# Mutating a nanobody against a bacterial plasmid stabilization protein

The target is a bacterial plasmid stabilization protein: MGAYEVGFGSAAVEKNFAKELSRLDRCALLRIKEAIASLGDEPRPKGKKMKALRPPIRVFAFLAQYRIRVGDYRILYDVDDEHRRVVLLALRRRSEKTYR

The starting nanobody, numbered sequentially along its chain: QLQLVESGGGLVQAGGSLRLSCTASGRLGNMGWFRQGPGKEREFVASIRGFDGSTYYADSVKGRFTISRDNAKNTLYLQMNSLKSEDTAVYYCAKNQFPGLSIRMDPGSEDLVWGKGTRVTVSS

Predicted structure:
């Protein structure tokens, strides 16, 4: 029974992720932090909020194989079962129809 | 609620060694040691990153102190060698619940959980 360690694969990933975190209001920030902590306990949660990405989404030199939804946001991540790690890759706002 | 309990503090002669332990009620993750000497602010000592086990030390303890962990026992350690009188302090275990590549822990952060501390006294 081992939990997964959660972290970032590179400084560039962490910097971009932290930038997105700084834009969140307090409520959204708390929910994102809770979701991240929950991934350490169960990296592939059941339910509609989790999706295996086909094809995976490239984020810098990494491939995000999964995403979870948290309110208006998605957390893109990968799971390294060999080393029991959750590799956080991106925090993105969900698509809006008004994109230009 | 996560709890951290330090142990292993005590009185030791200068030049001696002491090993501190910190047992967590849950997963370790990003952990560190801080200390607070009499009349001083709490200062960073050492940290270990949960993700890859990388370590970071304050300049004042490099080469003398070693941080380590046993994830199976949820226990963090600080091996302190070549102790000096300036190492006299209450030592605190801390966990940063937010993941990151930065191994520096900000003592004012809301993400930190603190132990009660264990006193180390180094006599001349």
């Amino acid at each position: 029974m081992g939990a997964y360690e959660v972290g970032f694969g590179s400084a560039a990933v962490e910097k971009n992720f932290a930038k997105e975190l700084s834009r969140l209001d307090r409520c959204a920030l708390l929910r994102i932090k809770e979701a991240i902590a929950s991934l350490g306990d169960e990296p592939r949660p059941k339910g509609k909020k989790m999706k295996a990405l086909r094809p995976p989404i490239r984020v810098f030199a990494f491939l995000a194989q999964y995403r979870i939804r948290v309110g208006d946001y998605r957390i893109l991540y990968d799971v390294d079962d060999e080393h029991r790690r959750v590799v956080l890759l991106a925090l993105r706002r969900r698509s809006e129809k008004t994109y230009r | 609620q996560l709890q951290l309990v330090e142990s292993g503090g005590g009185l030791v002669q200068a030049g001696g060694s002491l090993r501190l332990s910190c047992t967590a009620s849950g997963r370790l993750g990003n952990m560190g040691w801080f200390r607070q000497g009499p009349g001083k602010e709490r200062e960073f000592v050492a940290s270990i990153r949960g993700f890859d086990g990388s370590t970071y030390y304050a300049d004042s303890v490099k080469g003398r102190f070693t941080i380590s962990r046993d994830n199976a026992k949820n226990t963090l350690y600080l091996q302190m060698n070549s102790l000096k009188s300036e190492d006299t302090a209450v030592y605190y275990c801390a966990k940063n619940q937010f993941p990151g590549l930065s191994i520096r822990m900000d003592p004012g952060s809301e993400d930190l959980v603190w132990g009660k501390g264990t006193r180390v006294t180094v006599s001349s």

All structures and binding effects here are predicted by computation, not measured.

## Design 1: L101Y

L101Y scores about level with the starting design, which remains the incumbent. Binder L101 rests against target F8, A11 and E14, and its backbone hydrogen-bonds to E14. Tyrosine keeps all this and reaches target G9 and S10, while binder F98 gains target F8. A wider footprint need not improve predicted binding.

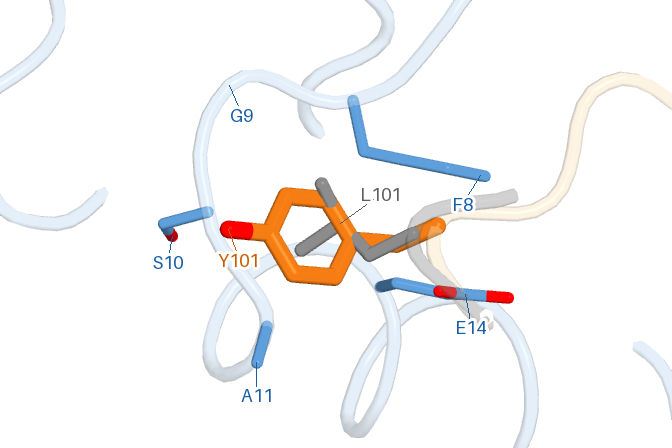
L101Y beside target F8, G9, S10, A11 and E14, with the old side chain gray, the new one orange and target residues blue. Dashes in these pictures mark polar contacts in a single prediction; the description keeps to bonds found in a majority of the models.

## Design 2: G100S

G100S roughly ties with the incumbent and is not kept. Binder G100 only grazes target F8 and E14. Serine adds a hydroxyl and a hydrogen bond to E14, which may do little more than replace bonds to water.

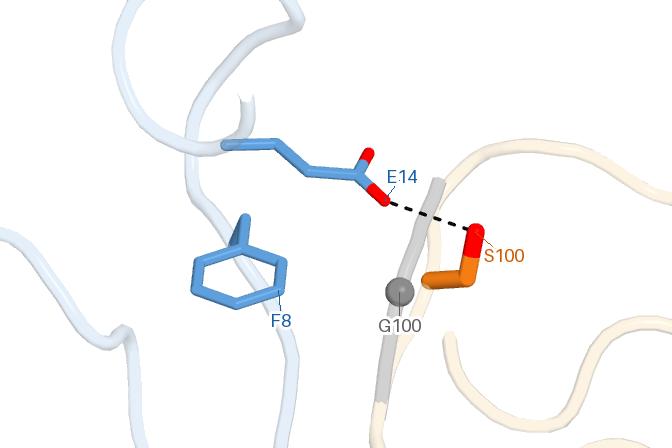
G100S with target F8 and E14.

## Design 3: P99W+D111E

P99W+D111E scores below the incumbent. Binder P99 sits against the hydrophobic target residues V6 and I36, and binder D111 forms a salt bridge with target K33. The mutant cannot be placed reliably. Tryptophan may be too bulky, or the longer glutamate may misplace the charge.

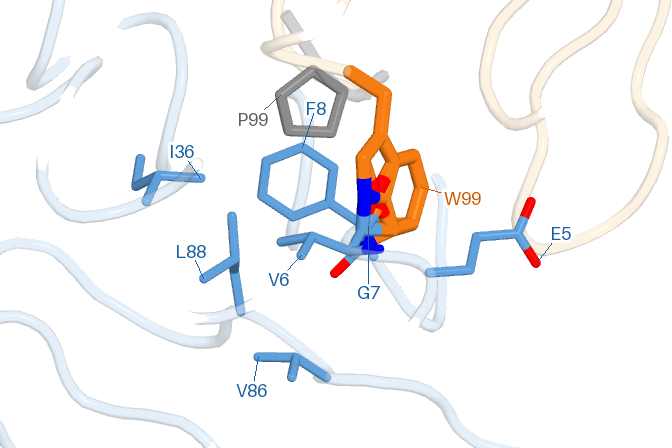
P99W with target E5, V6, G7, F8, I36, V86 and L88.

## Design 4: G100V

G100V leaves the score essentially unchanged, and the incumbent stays. Like glycine, valine merely brushes target F8 and E14, so its extra carbons apparently find little to cover.

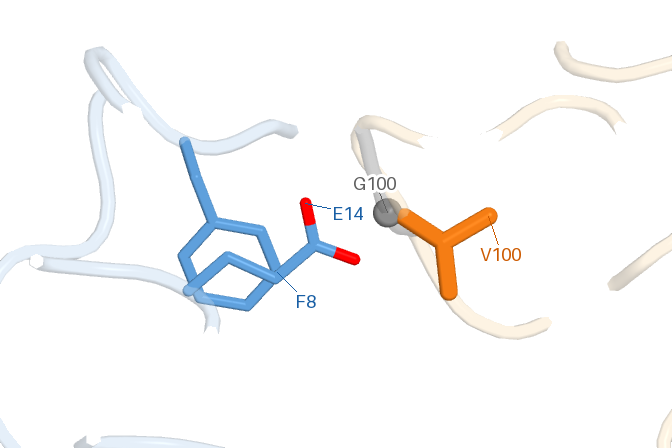
G100V with target F8 and E14.

## Design 5: R27E+F98N

R27E+F98N is inferior to the incumbent by the score. Binder R27 lies against target A3 and G40 and hydrogen-bonds to the backbone of target Y4, while binder F98 covers target L21, K33 and I36. The new contacts are uncertain. Either reversing a charge or trading a hydrophobic ring for a small amide could be responsible.

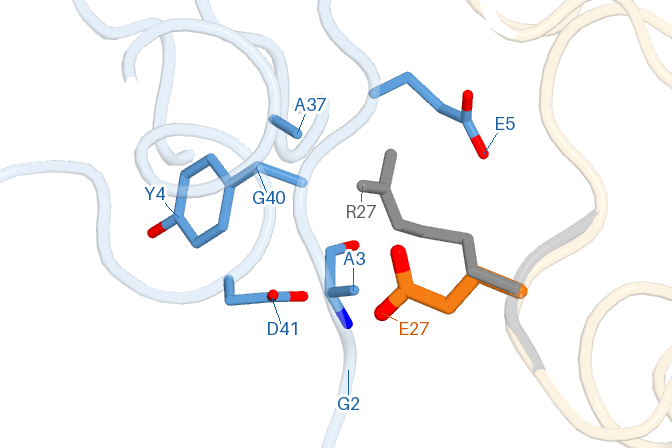
R27E laid onto the incumbent's pose, with target A3, Y4, E5, A37, G40 and D41.

## Design 6: R27Y+P99I

R27Y+P99I scores below the incumbent, and its binding orientation is unresolved. Tyrosine may fail to reproduce arginine's hydrogen bond to target Y4. Isoleucine is hydrophobic enough for target V6 and I36 but lacks the proline ring that may shape the binder loop.

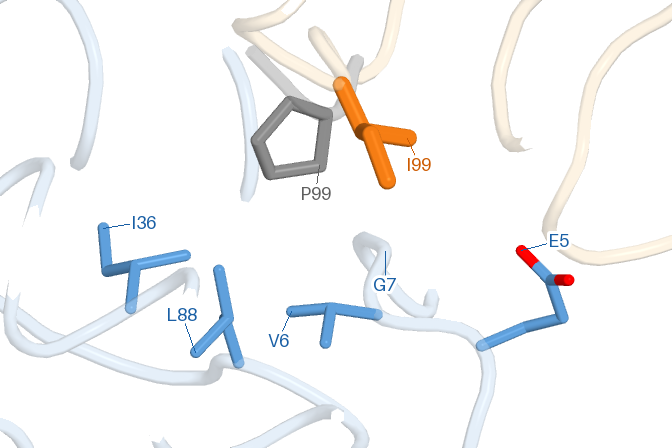
P99I laid onto the incumbent's pose, with target E5, V6, G7, I36 and L88.

## Design 7: F51H+P99K

By the score, F51H+P99K is inferior to the incumbent. Binder F51 spreads over target E5, V6, G7, F8, R85 and V87, mostly strand residues, and its backbone hydrogen-bonds to R85. No dependable complex emerges for the mutant. Histidine is more polar, and lysine would bring charge near target V6 and I36, so either may spoil hydrophobic packing.

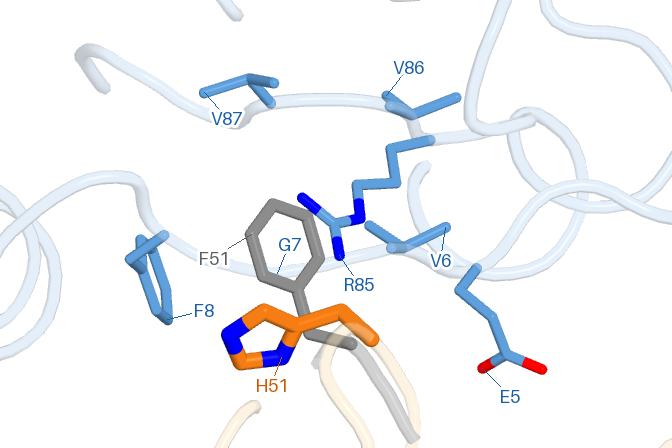
F51H laid onto the incumbent's pose, with target E5 to F8 and R85 to V87.

## Design 8: R27G+D111N

R27G+D111N scores below the incumbent. Glycine removes the side chain that bonds to target Y4, and asparagine removes the charge that pairs with target K33. Either loss could matter, and the mutant's modelled position is too uncertain to say more.

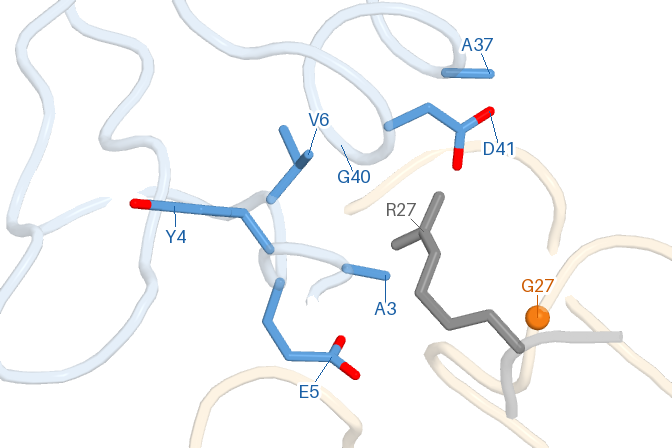
R27G with target A3 to V6, A37, G40 and D41.

## Design 9: L28K+G100S

L28K+G100S scores far above the incumbent and replaces it. Binder L28 has no lasting contact, whereas K28 lies against target E5, where a positive charge plausibly suits the acid. Binder S100 again hydrogen-bonds to target E14. Binder R27 gains a salt bridge with target E34 and contact with target A37, and the backbone of binder G29 bonds to target E5.

Since G100S alone makes no difference, the gain seems to need L28K, by itself or together with the serine.

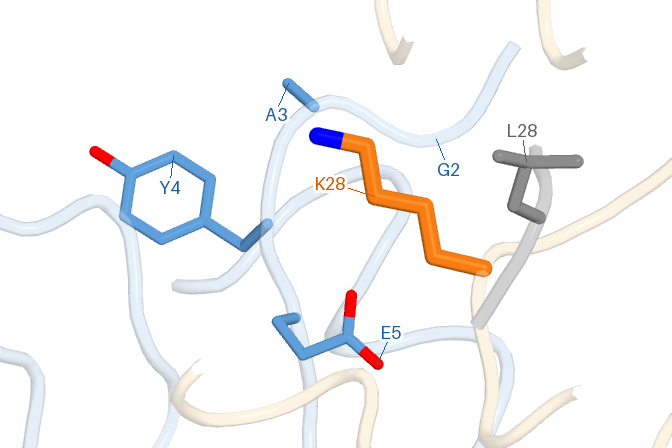
L28K with target G2, A3, Y4 and E5.

## Design 10: S102L

S102L is inferior by the score to the new incumbent. Serine and leucine both make only glancing contact with target E14, so the contacts do not explain the drop.

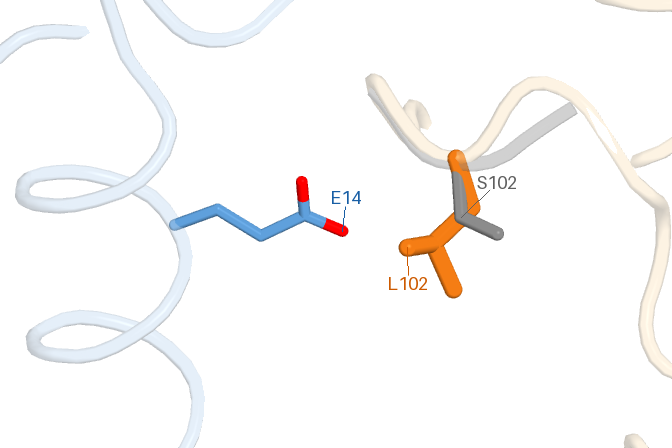
S102L with target E14.

## Design 11: K28N+F51K

K28N+F51K scores far below the incumbent and has no trustworthy placement. It removes both the lysine beside target E5 and the ring covering target V6, G7 and V87. Binder K51 might also be repelled by target R85, though neither mutation can be blamed alone.

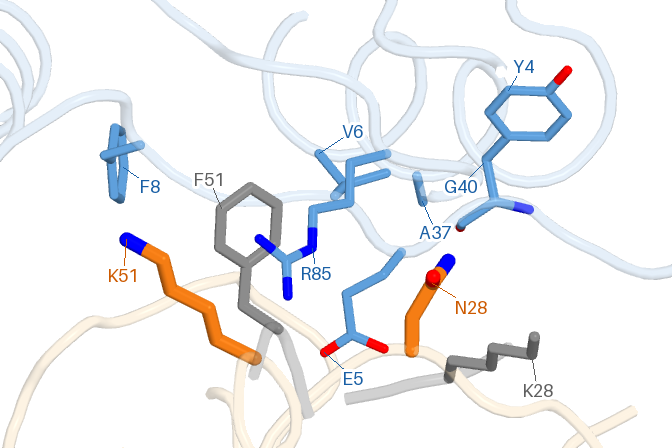
K28N+F51K with target Y4, E5, V6, F8, A37, G40 and R85.

## Design 12: G29Y+L101N

G29Y+L101N is superior by the score and becomes the incumbent. Binder position 29 exchanges its backbone bond to target E5 for packing against target V6. Binder N101 retains the contact and backbone bond with target E14 but gives up leucine's contacts with target F8, S10 and A11.

Elsewhere, binder R69 gains a salt bridge with target E5 as binder K28 leaves that residue. Salt bridges from binder R27 to target D41 and from binder E110 to target R26 disappear. With so much rearranged, neither mutation can take the credit.

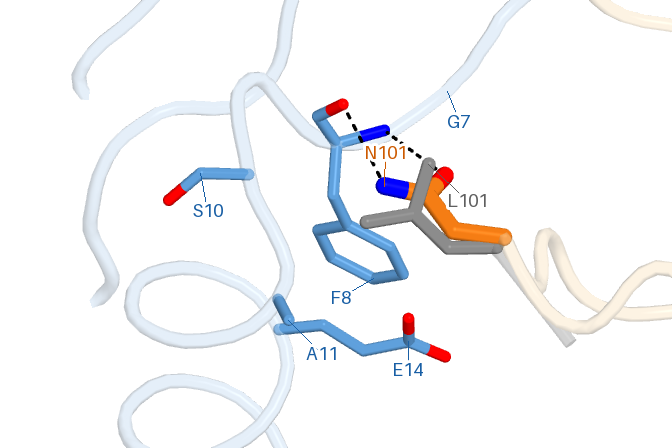
L101N with target G7, F8, S10, A11 and E14.

## Design 13: N101Y

N101Y scores above the incumbent and is carried forward. Tyrosine preserves the backbone bond to target E14 and lies across target F8, G9, S10 and A11. Binder P99 gains target G7 and L88, binder F51 trades target E5 for V87, and binder Y29 eases off target V6.

The ring probably restores packing that asparagine cannot supply. This fits the tie in Design 1, where tyrosine replaces a leucine already covering part of that surface.

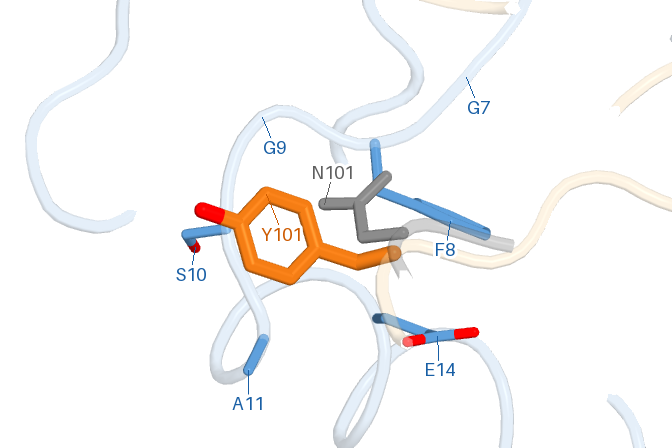
N101Y with target G7 to A11 and E14.

## Design 14: G50N+S102R

G50N+S102R scores on a par with the incumbent and is set aside. Before and after, binder position 50 hardly reaches target E5, and position 102 hardly reaches target E14, with no salt bridge from the arginine. Binder F51 picks up target E5 and binder F98 picks up target F17, without evident benefit.

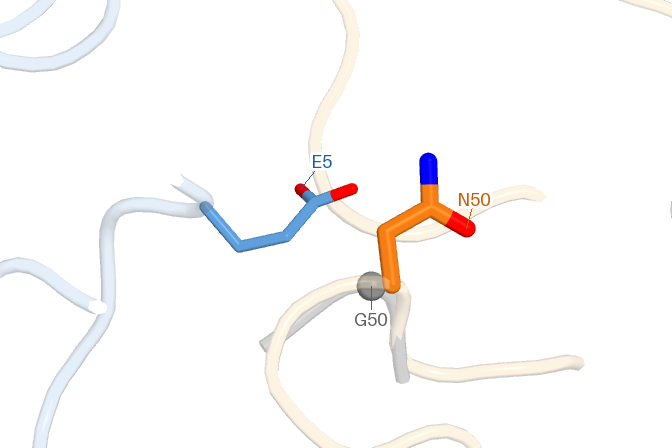
G50N with target E5.

## Design 15: F51Q

F51Q is inferior to the incumbent by the score. Glutamine keeps the contact with target G7 and the backbone bond to target R85, and adds a hydrogen bond to the backbone of target F8. However, packing against target V6, R85 and V87 disappears, and binder P99 loses target G7. This single mutation suggests that broad nonpolar coverage is worth more here than an extra hydrogen bond.

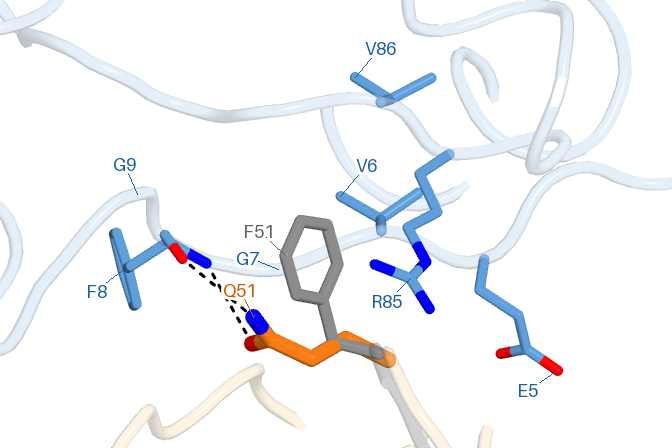
F51Q with target E5 to G9, R85 and V86.

## Design 16: Y29F

Y29F scores below the incumbent. Binder Y29 only skims target V6, I36 and A37, while phenylalanine settles against A37. The tyrosine hydroxyl appears to help, but the contacts do not show why.

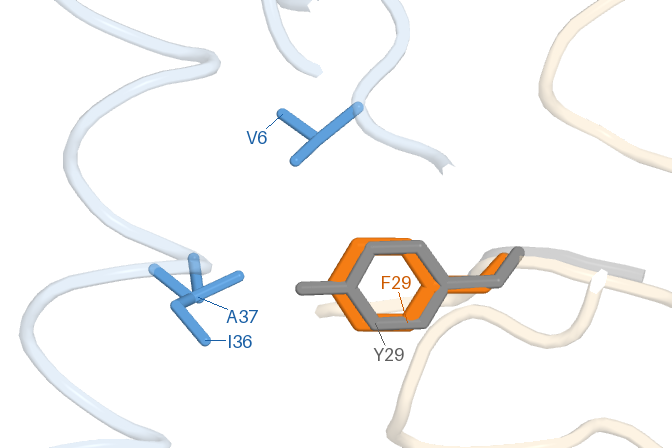
Y29F with target V6, I36 and A37.

## The final design: L28K+G29Y+G100S+L101Y

Design 13 is the best overall. It scores far above the start, and its interface is predicted with confidence.

Its sequence: QLQLVESGGGLVQAGGSLRLSCTASGRKYNMGWFRQGPGKEREFVASIRGFDGSTYYADSVKGRFTISRDNAKNTLYLQMNSLKSEDTAVYYCAKNQFPSYSIRMDPGSEDLVWGKGTRVTVSS

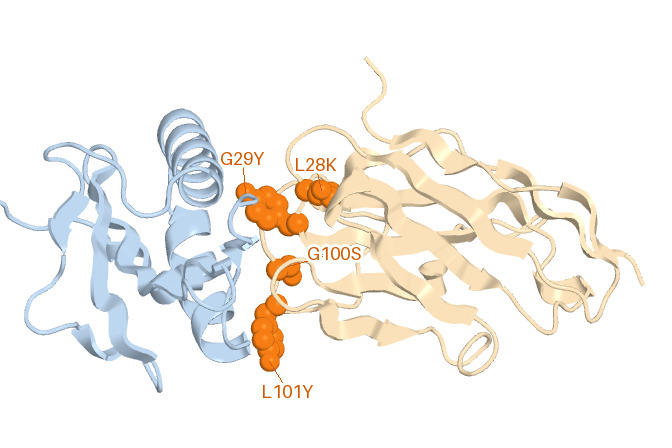
The final complex, with the target pale blue, the binder pale orange and side chains that differ from the start as orange spheres.

## What this target wants from a binder

The predictions favor a hydrophobic center: binder F51 on the target strands at V6, G7, R85 and V87, binder F98 against target F8, L21, K33 and I36, and binder P99 around target V6, I36 and L88. The case for a nonpolar ring at 51 is the most direct, since 98 and 99 change only in double mutants.

Around this center, they favor a large side chain such as tyrosine at binder 101, covering target F8 to A11, and tyrosine over phenylalanine at binder 29. They also favor binder K28 together with S100, which hydrogen-bonds to target E14, although K28's packing does not persist. Binder R27, beside target A37, and the acidic binder D111, paired with target K33, look worth keeping, on evidence from double mutants only.

The predictions disfavor polar or charged replacements for binder F51, leucine at binder 102, and every tested pair that disturbs binder R27, F98, P99 or D111.